# A minibinder against an actinomycete transcriptional regulator

The binder covered a surface made mostly of loops on a transcriptional regulator from Actinomycetes, where aromatic and aliphatic side chains lay beside charged ones. All structures were computer models, and the effects on binding were predicted from them rather than measured.

Target sequence: MAGKLLYRDIVPYETPSSLSALHGPASGVLELPITVHWGPSRRFDLSDTGQRRMAYRALVREGTPEVQEALLNETLLRAEWAELILPERCRALWEERFPELAA

Starting binder, 87 residues: SEEEDELEFLRYAVRYLLRFGLARGSPRDRREVYRIVRRYGGEGDPRRRARRMLEALMRLLRRARLDRDPEVRDFLERVERTLRRYQ

The two are predicted to dock like this:
């Protein structure tokens, strides 16, 4: 049995219940839980494009629905989605669930 | 690629071990989870970082006897089997 087949039996990514459930802050400093980001700095300035995209990438890839809904902002996510560098399977799952992100 | 698949698996495994330690562990176990993240989370190489954290978290869960829970035990066994395939 190939290792890639075993990996595909695992569902590594989760999505929020809906995009409208995303009520995270639109500005300021966002602190990520250790379940989402393991680096020494877990505070991200949302006004800085690089930091914002880093935080959003981590929340999309690693977050539970509850964490995603608490920390992602719907307007920011829709505006930034095309620019987030995500694993192909992660992007496909989210776009399958929320086709409006692919638009 | 095989490297990207391995890294995604390592991150997945670490994520669930963190969740198990934080949700099922004692206050002492939870403090140890945070200490492991602090100790290894600054490693610059993403694959080495994830592997070191994975190994430390697996040791913690066993020492804390959290692997007495069948869900945790089955997950640890699955991780060990999968890791052998990437060697």
């Amino acid at each position: 049995m190939a290792g890639k087949l075993l990996y595909r039996d695992i569902v590594p990514y989760e999505t929020p219940s809906s995009l409208s459930a995303l009520h995270g802050p639109a500005s300021g400093v966002l602190e990520l839980p250790i379940t989402v980001h393991w680096g020494p700095s877990r505070r991200f300035d949302l006004s800085d494009t690089g930091q914002r995209r880093m935080a959003y990438r981590a929340l999309v890839r690693e977050g539970t629905p509850e964490v995603q809904e608490a920390l992602l902002n719907e307007t920011l996510l829709r505006a930034e989605w095309a620019e987030l560098i995500l694993p192909e399977r992660c992007r496909a799952l989210w776009e399958e669930r929320f086709p409006e992100l692919a638009a | 690629s095989e490297e990207e698949d391995e890294l995604e698996f390592l991150r997945y495994a670490v994520r669930y071990l963190l969740r198990f330690g934080l949700a099922r562990g004692s206050p002492r176990d939870r403090r140890e989870v945070y200490r492991i993240v602090r100790r290894y989370g600054g490693e610059g190489d993403p694959r080495r970082r994830a592997r070191r954290m994975l190994e430390a978290l697996m040791r913690l869960l066993r020492r804390a006897r959290l692997d007495r829970d069948p869900e945790v035990r089955d997950f640890l066994e699955r991780v060990e089997r999968t890791l052998r395939r990437y060697q």

The binder's first helix ran across the target's Tyr7, Pro12, Trp38 and Glu62, while its second and third helices added contacts at Ile34 or Trp38. Each variant was built on and compared with the reference, the best design up to that point.

## 1. Position 56

The first variant had serine in place of Ala56, a third-helix residue with no steady target contact. The substitution was predicted to be tolerated, and the reference stayed the same. Serine made no lasting contact either, so its hydroxyl probably lay outside the interface.

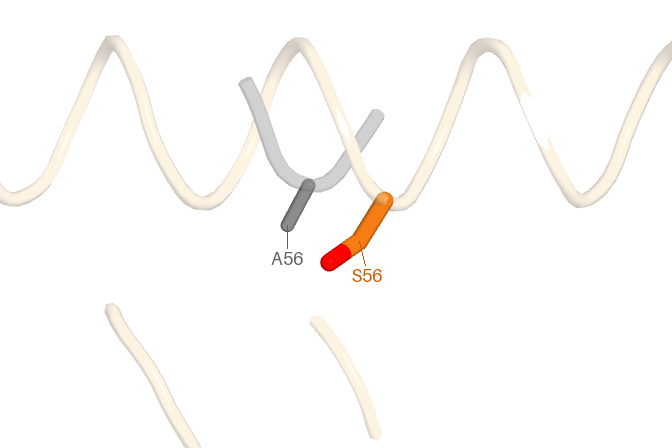
Serine in place of Ala56, with old side chains gray, new ones orange and target residues blue in the close-ups, though here none of the target is near enough to appear. Here and below, any dashes link polar atoms that lie close in one sampled model; a bond that most other predictions lack is treated as absent in the text.

## 2. Positions 8 and 22

This variant had methionine in place of Glu8 and phenylalanine in place of Leu22, both in the first helix. Glu8 had rested on the target's Tyr7 and hydrogen-bonded to Tyr13, while Leu22 had touched Ile34.

Predicted affinity fell sharply, and the pair was dropped. The binder could not be placed reliably, so the new contacts were unknown. A missing hydrogen bond, the added bulk or both may have been responsible.

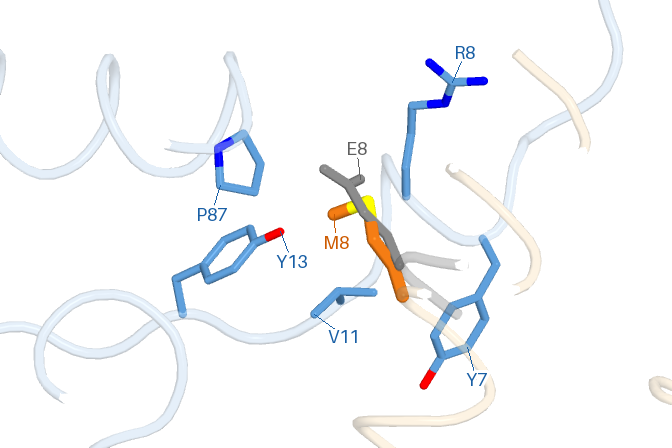
Methionine in place of Glu8, with the target's Tyr7, Tyr13 and Pro87.

## 3. Positions 15 and 49

Isoleucine went in place of Arg15, and leucine in place of Arg49. From the first helix, Arg15 had formed a salt bridge with the target's Glu62 and a hydrogen bond to the Pro12 backbone. Arg49, in the third helix, had grazed Trp38.

The pair was predicted to weaken binding and was not kept. Ile15 still touched Glu62, Leu49 held no steady contact, and the binder's Leu18 came off Trp38. Losing the polar bonds at position 15 was a plausible cause, though neither substitution was tested alone.

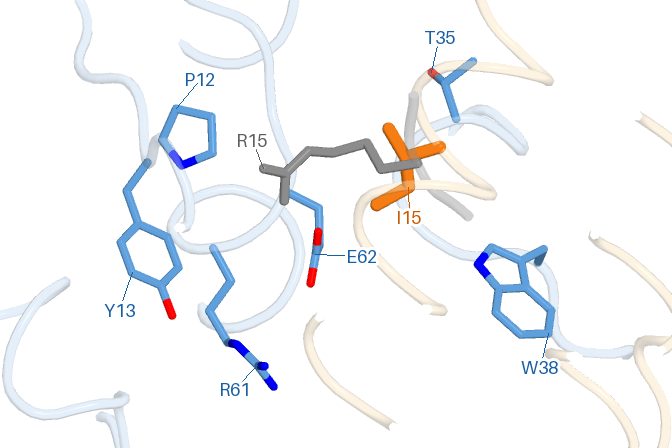
Isoleucine in place of Arg15, with the target's Pro12, Trp38 and Glu62.

## 4. Positions 16 and 49

Next came methionine in place of Tyr16, in the first helix, and lysine in place of Arg49. The old residues had only brushed the target, at Glu14 and Trp38 respectively.

Predicted affinity increased, and this variant became the reference. Neither new side chain made a steady contact, and the binder's Arg15 lost its hydrogen bond to the Pro12 backbone, so the contacts did not explain the gain.

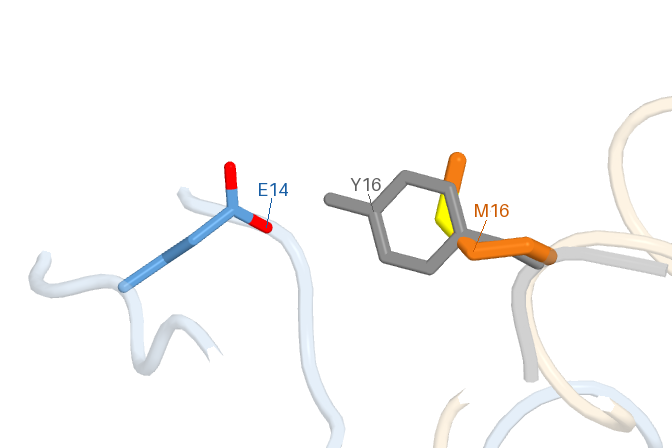
Methionine in place of Tyr16, with the target's Glu14.

## 5. Position 41

Alanine was put in place of Gly41, a binder loop residue in light contact with the target's Trp38, Gly39 and Pro40. This was predicted to be advantageous and was carried forward.

Ala41 touched the same residues just as lightly. However, the binder's Val37 now packed on Ile34, and its Lys49 lay against Trp38 and hydrogen-bonded to that residue's backbone. Alanine, being less flexible than glycine, may have steadied the loop and the helices beside it.

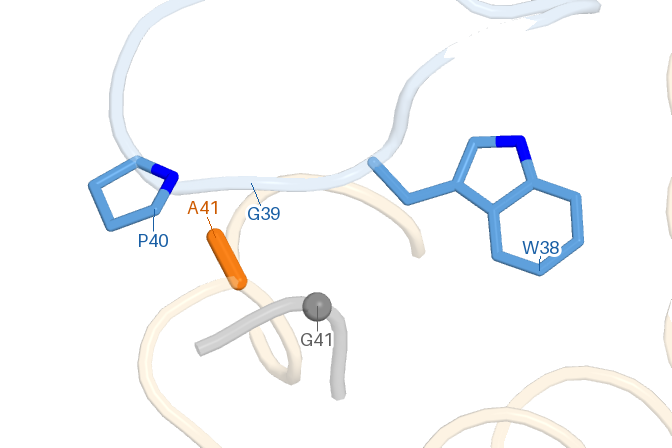
Alanine in place of Gly41, with the target's Trp38, Gly39 and Pro40.

## 6. Positions 6 and 9

The first helix received isoleucine in place of Glu6 and arginine in place of Phe9. Glu6 had skimmed the target's Tyr7. Phe9 had packed against Tyr7, Ile10 and Val11, with a backbone hydrogen bond to Tyr7.

Predicted affinity was about the same, and the reference was retained. Ile6 made no steady contact, and Arg9 lay against the target's Asp9. The binder also lost packing from Asp5 to Tyr7, Leu18 to Ile34 and Lys49 to Trp38. These contacts may have been dispensable, or the substitutions may have offset each other.

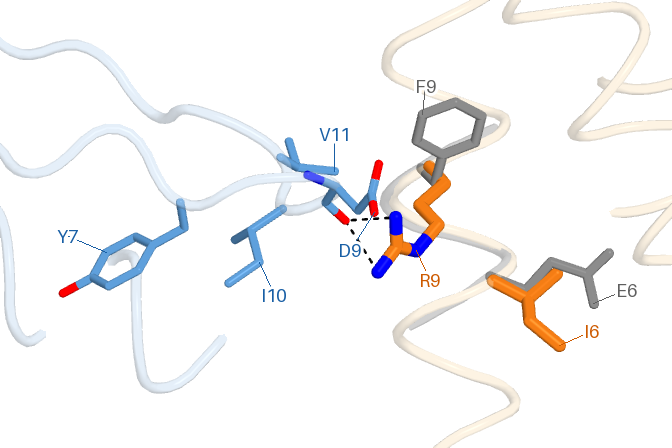
Arginine in place of Phe9 and isoleucine in place of Glu6, with the target's Tyr7, Asp9, Ile10 and Val11.

## 7. Positions 49 and 53

In the third helix, this variant had arginine in place of Lys49 and alanine in place of Met53. Both old residues had packed on the target's Trp38, and Lys49 had also bonded to its backbone.

Predicted affinity decreased, so neither was kept. Both new residues touched Trp38, but the backbone bond was gone. The binder's Arg11 and Leu18 left Trp38, its Phe9 left Ile10, and its Arg85 came near the target's like-charged Lys4. Looser packing around the tryptophan may have contributed.

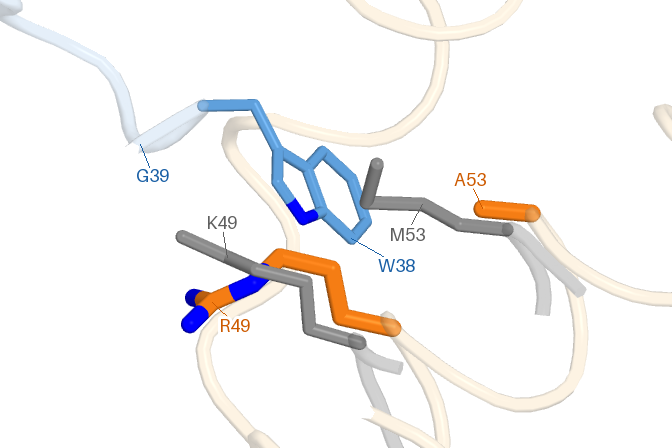
Arginine in place of Lys49 and alanine in place of Met53, with the target's Trp38 and Gly39.

## 8. Positions 53 and 86

Leucine in place of Met53 was combined with phenylalanine in place of Tyr86. Met53 had rested on the target's Trp38, and Tyr86, in the fourth helix, on Tyr7. The combination was predicted to strengthen binding and became the reference.

Both contacts persisted. The binder's Asp5 gained a salt bridge to the target's Arg8, while its Val37 lost touch with Ile34. The more hydrophobic side chains may have suited these aromatic partners, but their effects could not be separated.

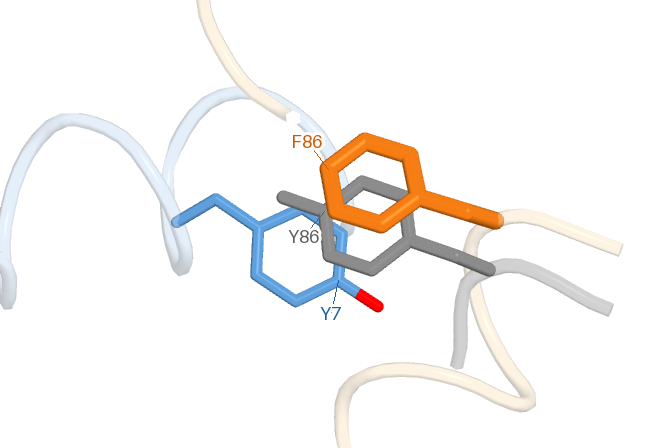
Phenylalanine in place of Tyr86, with the target's Tyr7.

## 9. Position 11

Lysine was tried in place of Arg11, a first-helix residue that packed on the target's Trp38 and Glu62, close to the like-charged Arg61. Predicted affinity was lower, and arginine stayed.

Lys11 remained on Trp38 and near Arg61 but no longer touched Glu62. The binder also lost the Asp5 salt bridge and the bond from Arg15 to the Pro12 backbone. With charge unchanged, arginine's longer reach and flat guanidinium group probably made the difference.

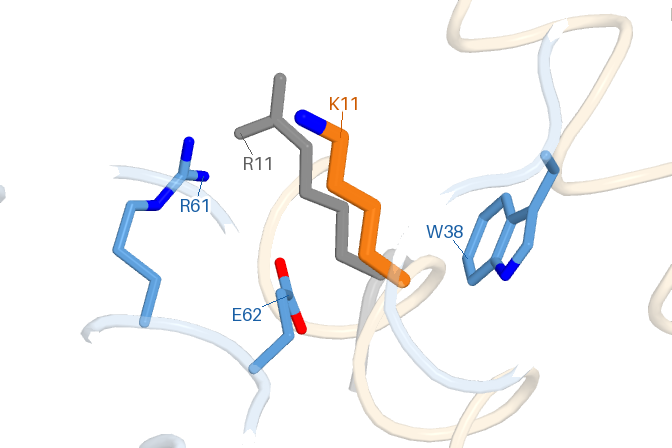
Lysine in place of Arg11, with the target's Trp38, Arg61 and Glu62.

## 10. Position 15

This variant had tyrosine in place of Arg15, which had linked the target's Pro12 backbone and Glu62. It was predicted to be highly damaging and was discarded.

Tyr15 packed on Thr35, Val36, Trp38 and Glu62, and hydrogen-bonded to Trp38 and the Val36 backbone. The binder's Arg11 took up a salt bridge with Glu62, but its Phe9 left Tyr7, Ala41 left Gly39, and Lys49 lost its bond to the Trp38 backbone. The ring's new contacts apparently could not make up for arginine's polar bonds and the disturbance elsewhere.

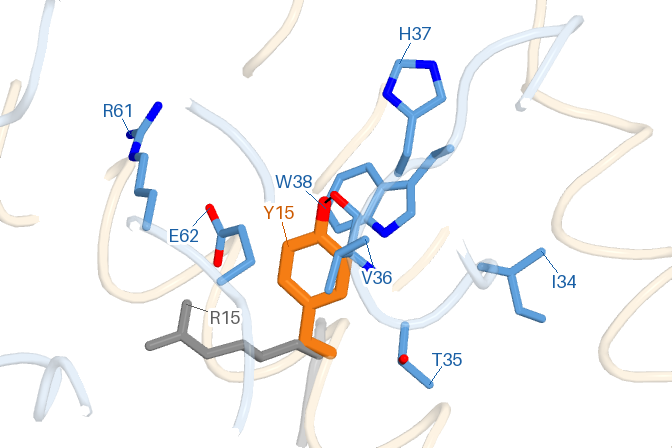
Tyrosine in place of Arg15, with the target's Thr35, Val36, Trp38 and Glu62.

## 11. Position 8

Methionine in place of Glu8 was now tested alone. In this reference, the glutamate hydrogen-bonded to the target's Tyr13 and rested on Pro87. Predicted affinity fell, and Glu8 was retained.

Met8 packed against the target's Arg8 and Pro87 without bonding to Tyr13. That suggested the carboxylate, a good hydrogen-bond acceptor, was worth more here than nonpolar contact.

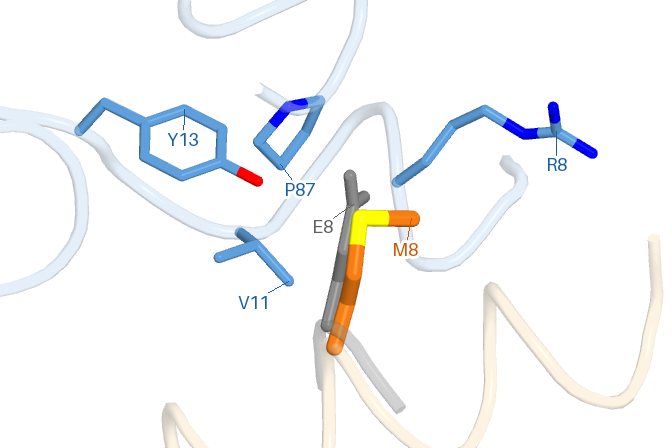
Methionine in place of Glu8, with the target's Arg8, Tyr13 and Pro87.

## 12. Position 18

Phenylalanine went in place of Leu18, which reached from the first helix to the target's Ile34, Thr35 and Trp38. Predicted affinity decreased steeply, and the reference stood.

Phe18 touched Thr35 and Trp38 but not Ile34, while the binder's Phe9 came away from Tyr7 and its Ala41 from Gly39. The rigid ring may have been too large, shifting the binder.

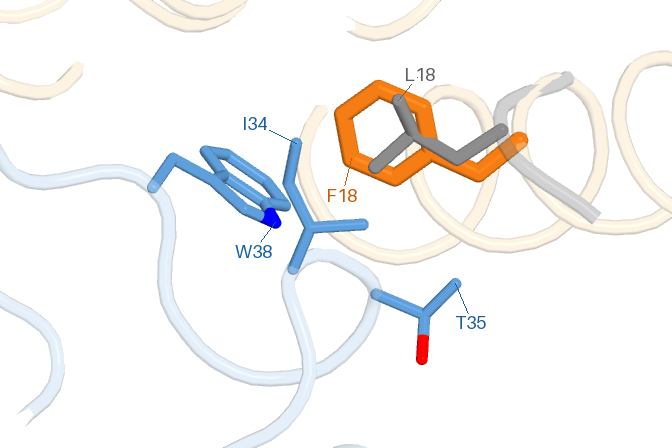
Phenylalanine in place of Leu18, with the target's Ile34, Thr35 and Trp38.

## 13. Position 8

Arginine in place of Glu8 reversed the charge of the residue that met the target's Tyr13 and Pro87. This was predicted to weaken binding and was not adopted.

The new arginine packed on Val11 and Tyr13 and bonded to the backbone of Val11 and Pro12. Meanwhile, the binder's Tyr12 and Arg15 lost their contacts with Pro12, and its Arg19 lost a salt bridge to Glu14. Like methionine, arginine lacked glutamate's bond to Tyr13, and it seemed to displace its neighbors too.

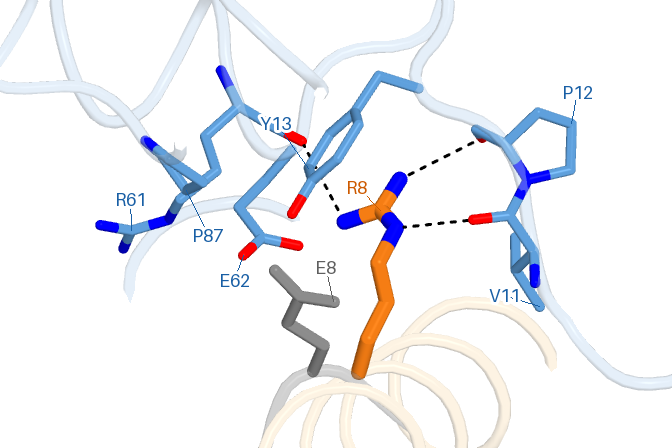
Arginine in place of Glu8, with the target's Val11, Pro12 and Tyr13.

## 14. Positions 53 and 61

The third helix received isoleucine in place of Leu53 and phenylalanine in place of Leu61. Leu53 had packed on the target's Trp38, whereas Leu61 had no steady target contact.

Predicted affinity rose, making this variant the reference. Ile53 stayed on Trp38 and Phe61 stayed clear of the target, so the contacts offered no explanation. A closer fit to the tryptophan or better packing within the binder was possible.

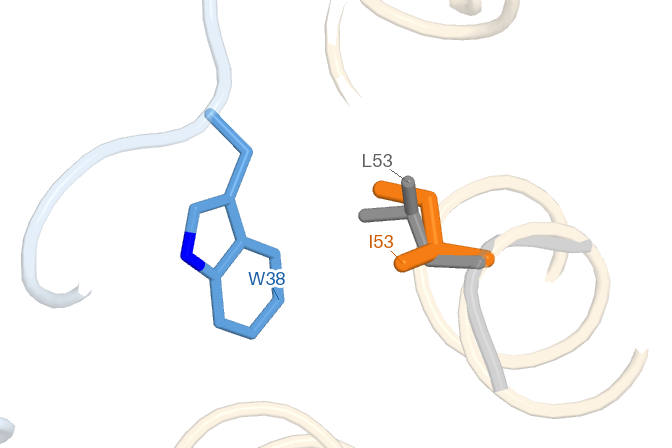
Isoleucine in place of Leu53, with the target's Trp38.

## 15. Position 18

Isoleucine was put in place of Leu18, which in this reference lay on the target's Thr35 and Trp38. Predicted affinity was far lower, and leucine remained.

Ile18 kept both contacts, but the binder's Arg11 lost its packing on Arg61, as did its Arg19 on Thr35. Because isoleucine matches leucine in size but branches nearer the backbone, shape probably mattered as well as bulk.

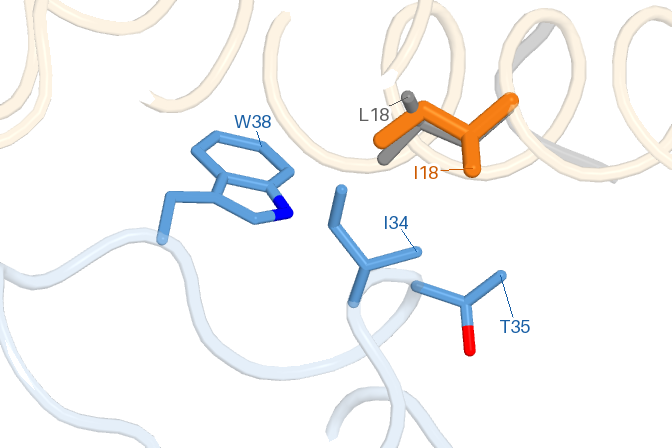
Isoleucine in place of Leu18, with the target's Ile34, Thr35 and Trp38.

## 16. Position 18

This variant had asparagine in place of Leu18, again at the contact with the target's Thr35 and Trp38. It was predicted to weaken binding greatly and was set aside.

Asn18 touched only Thr35, and the binder's Arg19 came off that threonine. Although branched like leucine, the polar amide was probably a poor partner for the tryptophan ring.

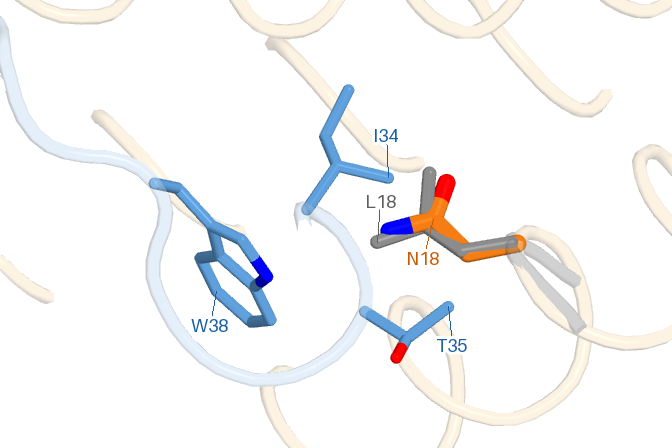
Asparagine in place of Leu18, with the target's Ile34, Thr35 and Trp38.

## The final design

Variant 14 was the best overall, with a confidently modelled interface and much higher predicted affinity than the start. It carried Met16, Ala41, Lys49, Ile53, Phe61 and Phe86.

Final sequence: SEEEDELEFLRYAVRMLLRFGLARGSPRDRREVYRIVRRYAGEGDPRRKARRILEALMRLFRRARLDRDPEVRDFLERVERTLRRFQ

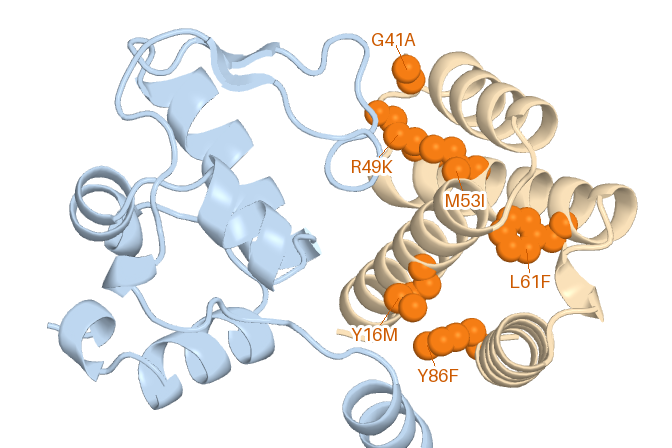
The final complex, with the target pale blue, the binder pale orange and side chains that differ from the start as orange spheres.

## What the target wanted

The predictions favored a hydrophobic cradle for the target's Trp38, formed by the binder's Val14, Leu18, Val37 and Ile53. Leucine was strongly preferred at position 18 over a larger, a differently branched or a polar side chain. Beside the cradle, they favored alanine over glycine at position 41. Lys49, which bonded to the Trp38 backbone, and Ile53 both entered in paired substitutions, so their individual value was less certain.

Along the first helix, the predictions favored Glu8 for the target's Tyr13, Arg11 for Trp38 and Glu62, and Arg15 for Glu62 and the Pro12 backbone. They argued against methionine or arginine at 8, lysine at 11, and tyrosine or probably isoleucine at 15, even where a replacement made new contacts. Positions 6, 9 and 56 appeared more forgiving. Overall, the predictions favored preserving these polar bonds and Leu18 while making conservative changes around them.